Q: The target is a bacterial MaoC domain protein dehydratase: MVGKVEVVVNEENKKVCRITSHRRTLSETDIVNFVNLVGLHEPPFIDMEFVQQTLPGLHNKRFAPAPLLISLGMGLIATRIMDVINTLAQEENLGAFHGMVGLEAVVKYPAFPGDTLQVEVEAYVDRVTSKGKYLVNLKHVVKNQDGIPVTIFTEKVMFEPKED

The starting nanobody, numbered sequentially, is: QVQLQESGGGLVQAGGSLRLSCAASGSIFNIFMMGWYRQAPGKEREFVATIFGVGVIEYADSVKGRFTISRDNAKNTVYLQMNSLKPEDTAVYYCAVLKFGRAALFAFKGYWGQGTQVTVSS

This is the structural model for those sequences.
């Protein structure tokens, strides 16, 4: 559905709200700017002879730090993430949104300059806490042009139940 | 620290086969990629094959269809089945490992084996 959040049932028989972002090509400049912004001046990120000589499997290329991929994944969906959150809150009859309570991430595959990235986001209720609040997961899968996940990260957010 | 031990090299006639093994030991908790490189005399070390944790396998064009990489995750061992060997496959074959470093999710650390000689006679 163009411009709309999909509501589906996943493999675990959970109702999920899902959206796929537009695409964005990663540039070498993106990596260099991030490295300089946050001070990641370690040889893997600033010394291409070090990469060539010591880091197999990276094709002698500058590679994206995982924090950059998490940030780009958030940015790719930034204008639509509230549509996903609001749709889930409606579908699950959730009360007030109380914000993020956690972030988990795993790295799956390297990303290089010239890779075109896209994020798929699934939002779903993970569980109800002992205090009756809803813990919601916003699972992001950042994929490259070949459909290979490069980074997966989940924002954990909290909702109140609806009250009468 | 990761230690890598290659085995299975040797002398073989052209058209023959060899199977290389590389066992990883030590701090092997978070291995991201295992693979093989080779270096012939007077040449730079070149990529042969890699296998990533997500199951992605890559081969150099010169070995596609002849070589097969596989991994035994329980033993942290990578294998290279080399079939239809040619004299130009003669090289020292190095096992290679990429893992995450201790301090950061975004820093990789690379490890290399001592190498095993493969010689293909015509």
């Amino acid at each position: 559905m163009v411009g709309k959040v999909e509501v589906v049932v996943n493999e675990e028989n959970k109702k999920v709200c899902r959206i796929t972002s537009h695409r964005r090509t990663l540039s070498e400049t993106d990596i260099v700017n991030f490295v300089n912004l946050v001070g990641l001046h370690e040889p893997p990120f600033i010394d291409m002879e070090f990469v060539q000589q010591t880091l197999p499997g990276l094709h002698n290329k500058r590679f994206a730090p995982a924090p950059l991929l998490i940030s780009l994944g958030m940015g790719l969906i930034a204008t639509r993430i509230m549509d996903v959150i609001n749709t889930l809150a409606q579908e699950e009859n959730l009360g007030a949104f109380h914000g993020m309570v956690g972030l988990e991430a795993v790295v799956k595959y390297p990303a290089f300059p010239g890779d075109t990235l896209q994020v798929e986001v699934e939002a779903y209720v993970d569980r109800v806490t002992s205090k009756g609040k809803y813990l919601v997961n916003l699972k992001h899968v950042v994929k490259n042009q070949d459909g290979i996940p490069v980074t997966i990260f989940t924002e954990k957010v909290m909702f109140e139940p609806k009250e009468d | 620290q990761v230690q890598l031990q290659e085995s299975g090299g040797g002398l073989v006639q052209a058209g023959g086969s060899l199977r290389l093994s590389c066992a990883a030991s030590g701090s092997i908790f978070n291995i991201f990629m295992m693979g093989w490189y080779r270096q012939a005399p007077g040449k730079e070390r070149e990529f042969v094959a890699t296998i990533f944790g997500v199951g992605v396998i890559e081969y150099a064009d010169s070995v596609k269809g002849r070589f097969t990489i596989s991994r035994d995750n329980a033993k942290n061992t990578v294998y290279l089945q080399m079939n239809s060997l040619k004299p130009e496959d003669t090289a020292v074959y190095y096992c290679a490992v990429l893992k995450f470093g201790r301090a950061a999710l975004f820093a990789f650390k690379g490890y290399w084996g001592q190498g095993t000689q493969v010689t293909v006679s015509s």

A: All structures and binding effects here are computed, and none has been tested experimentally.

Q: Does the nanobody's Phe108Leu/Lys109Glu mutant enhance binding?

A: No, predicted binding is essentially unaltered. In CDR3, leucine keeps the phenylalanine's hydrophobic contacts with target Leu58 and Phe63, while residue 109 only grazes target Leu55 with either charge. The starting design remains the reference.

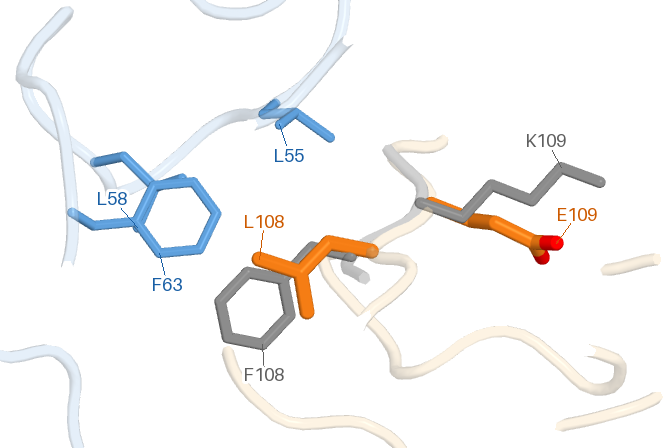
Phe108Leu and Lys109Glu near target Leu55, Leu58 and Phe63, with old side chains gray, new ones orange and target residues blue. Each close-up shows one of several predicted models, with close polar atoms joined by dashes; only those that persist from model to model count as bonds in the text.

Q: In which direction does Phe52Val push binding?

A: Sharply downward, the prediction says. This CDR2 ring rests against target Gly57, Tyr109 and Pro110, and with valine no reliable binding mode emerges. Valine is probably too small to cover that surface.

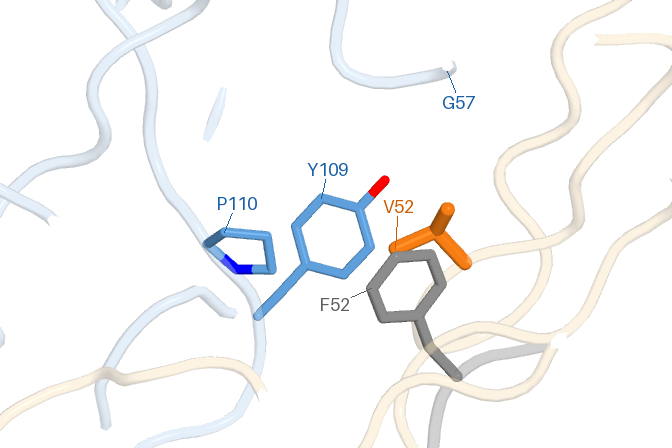
Phe52Val beside target Gly57, Tyr109 and Pro110.

Q: What's the verdict on Ala96Tyr with Phe108Met?

A: Unfavorable: much weaker predicted binding. In CDR3, Tyr96 keeps alanine's contact with target Pro56 and hydrogen-bonds to the target's Thr54 backbone, but binder Met33 and Leu98 lose Pro56. Met108 retains target Phe63 but loses Leu58. Tyrosine may crowd the proline, though either mutation could be responsible.

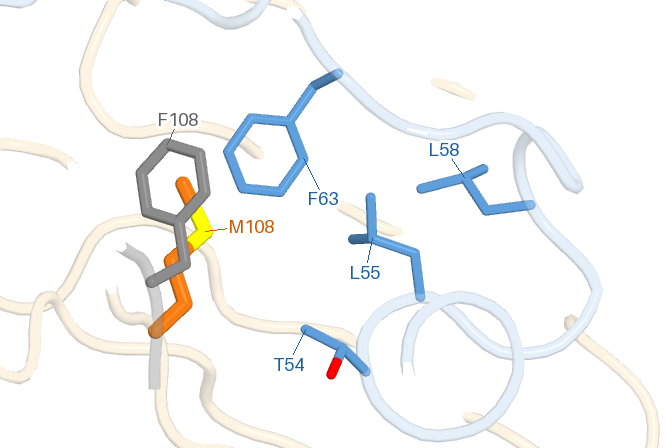
Phe108Met with target Leu58 and Phe63.

Q: Could Val56Tyr with Ala96Ser boost affinity?

A: No, predicted affinity falls steeply, and the complex becomes uncertain. Binder Val56, in CDR2, lies against target Tyr109 and Ile148, and Ala96 against target Pro56. Added bulk at the first site or polarity at the second could disturb these nonpolar contacts.

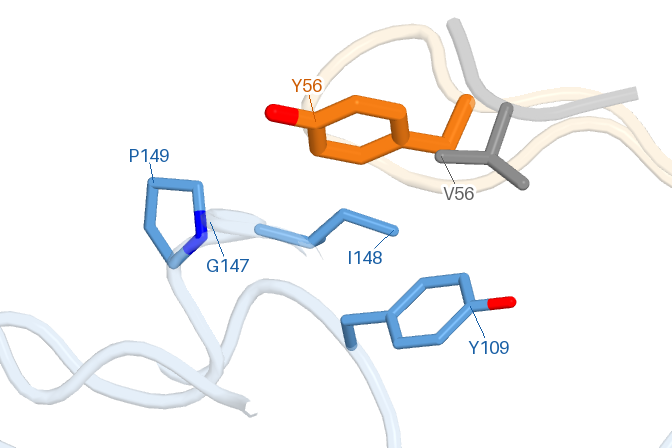
Val56Tyr near target Tyr109, Ile148 and Pro149.

Q: Does Val56Leu with Ala107Ile enhance binding?

A: No, it greatly reduces predicted binding, leaving no dependable pose. Both side chains grow: one against target Tyr109 and Ile148, the other in CDR3, where alanine skims target Phe45. Space may be limited at binder position 56, but neither replacement of its valine comes alone.

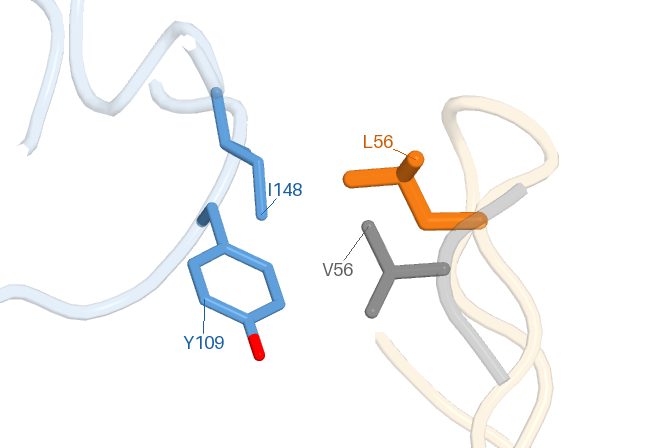
Val56Leu beside target Tyr109 and Ile148.

Q: Which way does Phe52Trp push binding?

A: Upward, in the prediction, making this mutant the reference. Tryptophan meets the same target Gly57, Tyr109 and Pro110, plausibly covering them better with its broader ring. Binder Phe108 gains target Pro110, while binder Phe32 loses target Lys108, Tyr109 and Pro110.

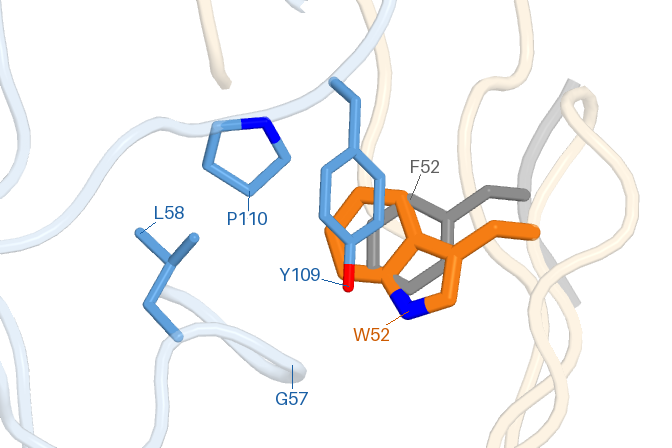
Phe52Trp with target Gly57, Leu58, Tyr109 and Pro110.

Q: What's the verdict on Phe32Leu with Leu105Asn?

A: Favorable: stronger predicted binding, and both carry forward. In CDR1, Leu32 settles against target Val107, which the ring now only brushes. In CDR3, residue 105 trades light contact with target Phe45 and Pro67 for light contact with Glu42 and Phe45, an edge that may suit a polar amide. Their separate contributions are unknown.

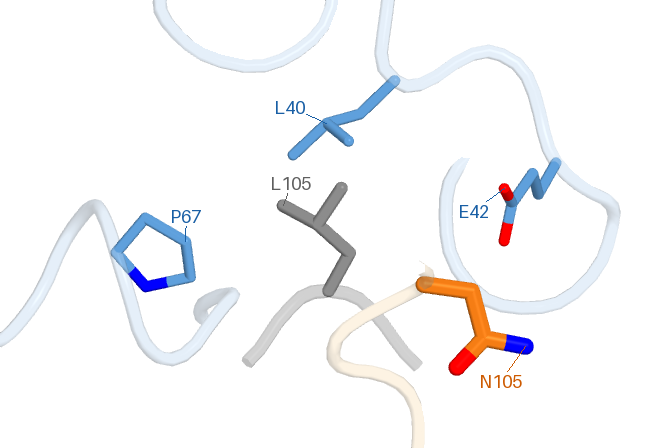
Leu105Asn near target Leu40, Glu42 and Pro67.

Q: Could Thr50Gly with Gly110Asp boost affinity?

A: No, predicted affinity drops heavily. Binder Thr50 in CDR2 grazes target Gly57, and Gly110 in CDR3 grazes target Thr54, Leu55 and Pro56. Neither replacement makes lasting contact. The nanobody shifts, breaking hydrogen bonds from its framework Tyr37 and Arg45 to the backbone of target Gly57 and Gln53. A new salt bridge from binder Arg102 to target Glu42 apparently cannot compensate.

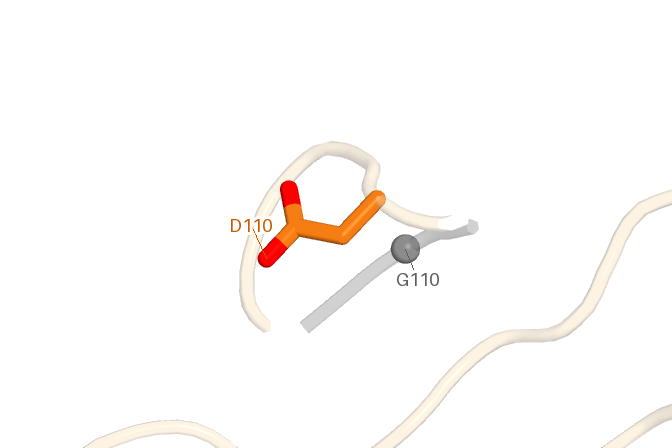
Gly110Asp, with the old binder laid onto the new pose and no target residue near enough to draw.

Q: Does Gly110Leu enhance binding?

A: No, predicted binding is far weaker. Leucine brushes the same target residues as glycine, but the pose moves, both framework hydrogen bonds break, and binder Met33 leaves target Pro56. Glycine's small size or backbone flexibility probably lets the nanobody seat properly.

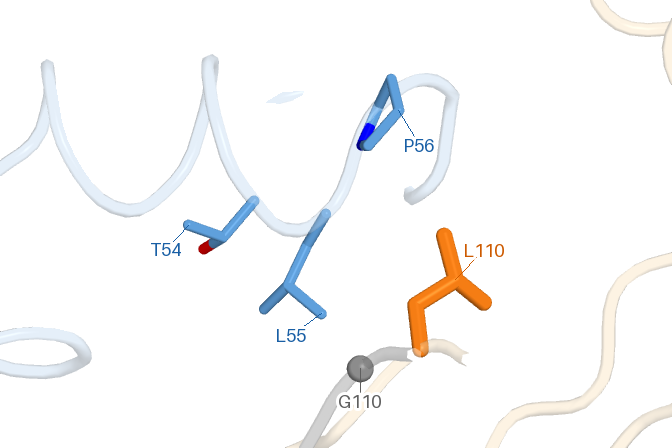
Gly110Leu beside target Thr54, Leu55 and Pro56.

Q: In which direction does Ala96Val push binding?

A: Nowhere much; predicted binding stays put, as does the reference. Valine still touches target Pro56, though binder Leu98 loses that proline and binder Trp112 loses target Thr54. A little extra nonpolar bulk seems tolerated.

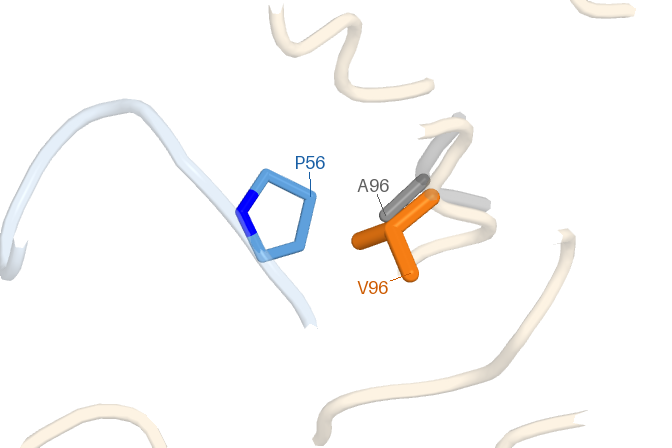
Ala96Val against target Pro56.

Q: What's the verdict on Phe100Ile with Phe108Leu?

A: Indifferent: no real predicted change. In CDR3, Ile100 keeps target Val107 but loses Ala66, while Leu108 keeps target Leu58 and Phe63 but loses Val107 and Pro110. A new hydrogen bond from binder Asn105 to target Glu42 may offset the lost packing.

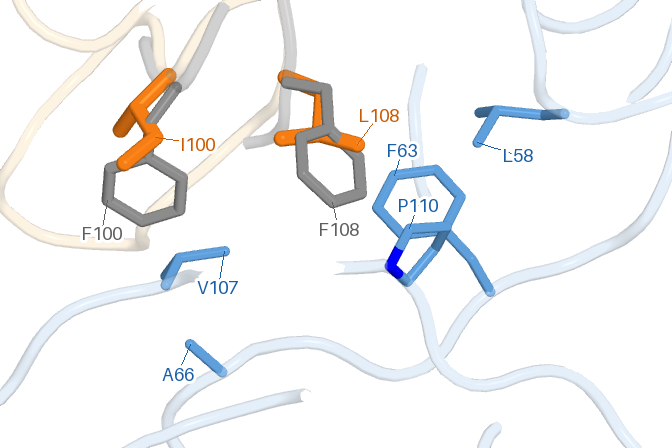
Phe100Ile and Phe108Leu among target Leu58, Phe63, Ala66, Val107 and Pro110.

Q: Could Leu98Ile with Phe100Tyr boost affinity?

A: No, predicted affinity stays about level. In CDR3, isoleucine preserves leucine's contacts with target Leu55, Pro56 and Leu58, while tyrosine holds target Val107 and loses Ala66. Both swaps are conservative, and neither is kept.

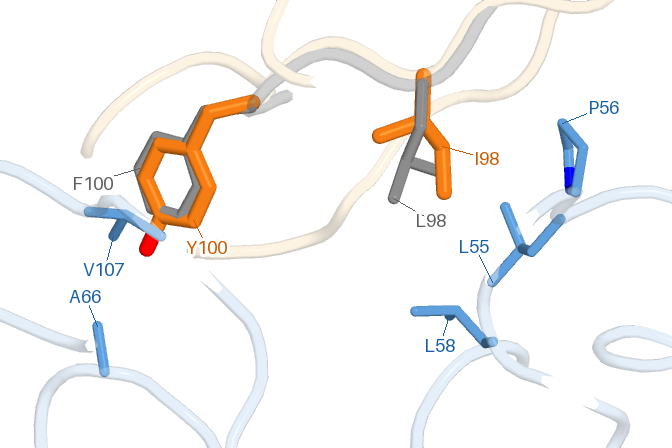
Leu98Ile and Phe100Tyr near target Leu55, Pro56, Leu58, Ala66 and Val107.

Q: Does Phe100Arg with Lys109Glu enhance binding?

A: Yes, predicted binding improves, and this becomes the reference. Where phenylalanine lay against target Ala66 and Val107, arginine lies along Val106 and hydrogen-bonds to the Val107 backbone. That bond may outweigh repulsion from nearby target Lys108. Glu109 still just skims target Leu55, and neither mutation is tested alone.

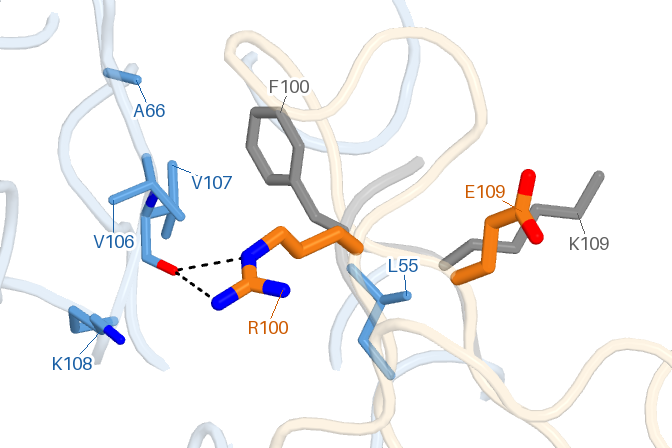
Phe100Arg and Lys109Glu with target Leu55, Ala66, Val106, Val107 and Lys108.

Q: Which way does Gly53Glu push binding?

A: Neither way appreciably, by prediction, so glycine stays. This CDR2 position goes from no stable contact to a salt bridge with target Lys108. The cost of stripping water from the charges may cancel their attraction.

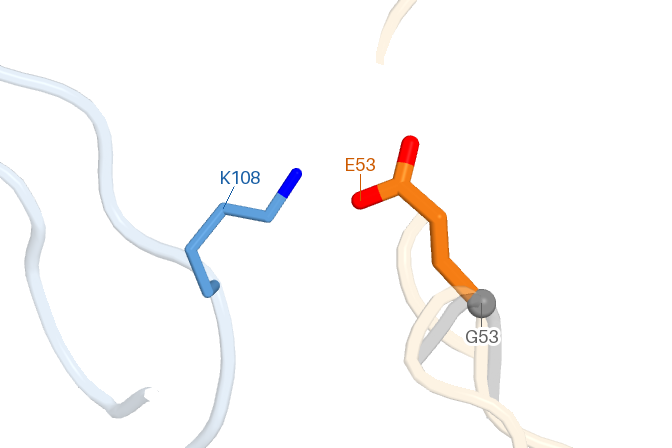
Gly53Glu beside target Lys108.

Q: What's the verdict on Val54Arg with Gly110Val?

A: Unfavorable: far weaker predicted binding, with no trustworthy pose. Binder Val54, in CDR2, rests on target Lys108, Tyr109 and Ile148, where arginine might repel the lysine. But losing the binder's glycine beside target Pro56 could suffice, as Gly110Leu suggests.

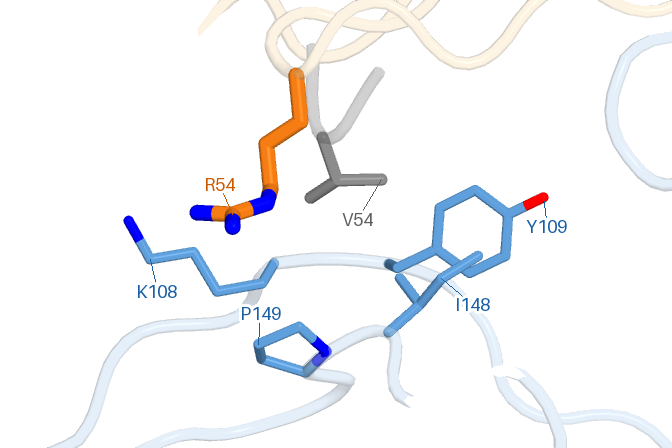
Val54Arg near target Lys108, Tyr109, Ile148 and Pro149.

Q: Could Phe108Leu alone boost affinity?

A: No, predicted affinity holds roughly level. Leucine again keeps target Leu58 and Phe63 while giving up Val107 and Pro110, and binder Leu32 picks up Val107. The ring's extra reach appears dispensable, though the reference retains it.

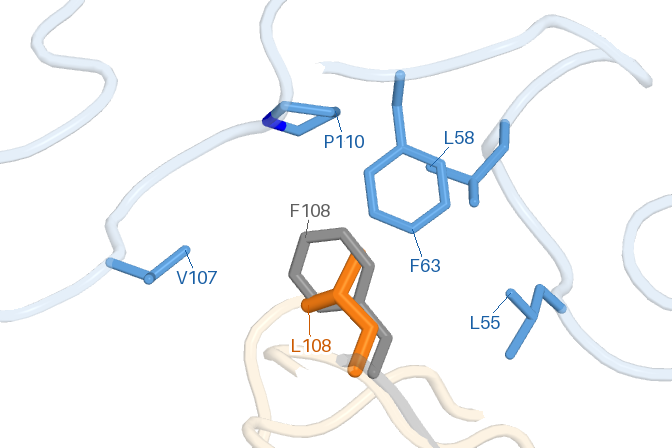
Phe108Leu among target Leu58, Phe63, Val107 and Pro110.

Q: Does Phe106Gly with Tyr111Ile enhance binding?

A: No, predicted binding hardly changes. In CDR3, glycine only brushes target Phe45 and Pro67, where the ring sat firmly, and residue 111 loses its faint contact with target Pro56. Binder Asn105 may compensate by contacting target Phe45 and hydrogen-bonding to Glu42.

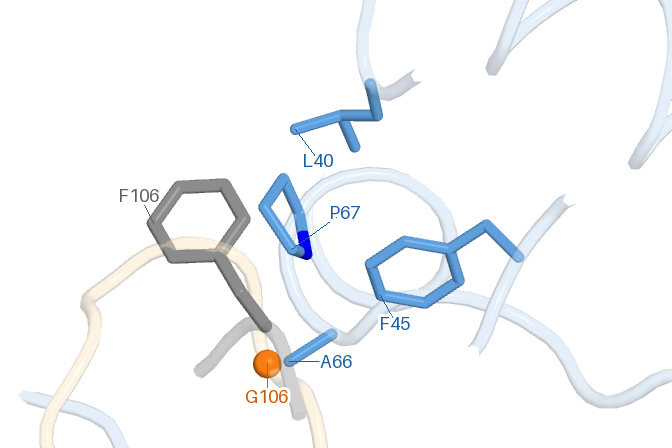
Phe106Gly near target Leu40, Phe45, Ala66 and Pro67.

Q: In which direction does Tyr111Leu push binding?

A: Predicted binding stays about where it is, and the reference stands. Either side chain only grazes target Pro56, so this position seems peripheral.

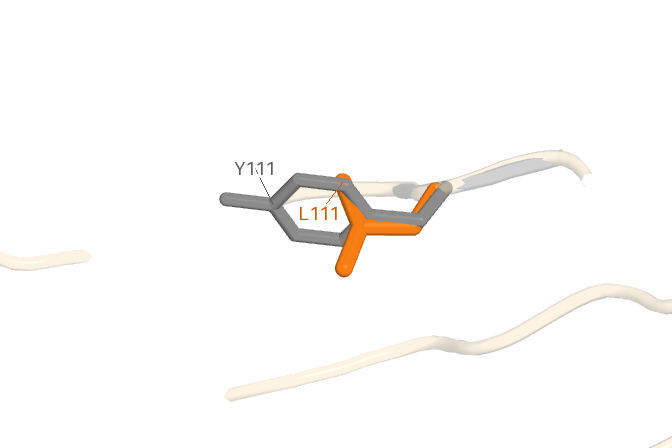
Tyr111Leu, with no target residue close enough to draw.

Q: Which design is best overall?

A: The one carrying Phe32Leu, Phe52Trp, Phe100Arg, Leu105Asn and Lys109Glu. It is predicted to bind far better than the start, with a confidently modeled interface.

Its sequence is: QVQLQESGGGLVQAGGSLRLSCAASGSIFNILMMGWYRQAPGKEREFVATIWGVGVIEYADSVKGRFTISRDNAKNTVYLQMNSLKPEDTAVYYCAVLKRGRAANFAFEGYWGQGTQVTVSS

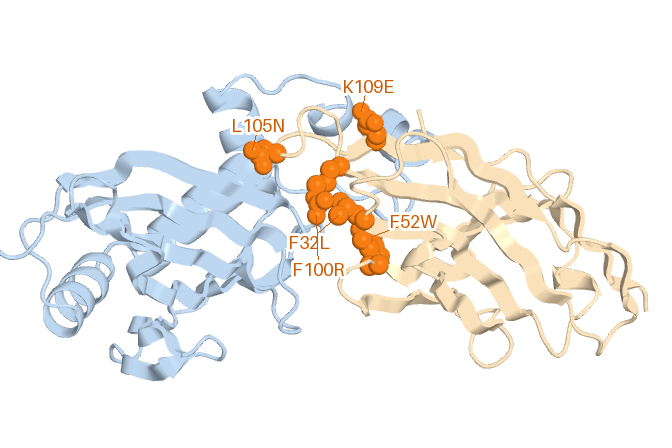
The final complex, with the target pale blue, the binder pale orange and side chains differing from the start as orange spheres.

Q: What does this target want from a binder?

A: The predictions favor a close, largely hydrophobic fit around two target loops. For target Leu55 to Leu58, the binder supplies Met33, Tyr37, Trp112, a small nonpolar residue at 96 and an aliphatic one at 98. Its Tyr37 and Arg45 add hydrogen bonds to the target backbone, and Gly110 seems to preserve that seating. Phenylalanine or leucine at binder 108 covers target Leu58 and Phe63.

Around target Tyr109 and Pro110, they favor a large aromatic at binder 52, preferably tryptophan, with valines at 54 and 56. Leu32 with Asn105, and Arg100 with Glu109, are favored as pairs, while binder positions 53, 106 and 111 look permissive.

They argue against shrinking binder residue 52 or replacing Gly110 and, less certainly because those mutations come paired, against bulk at 56 or 96 and arginine at 54.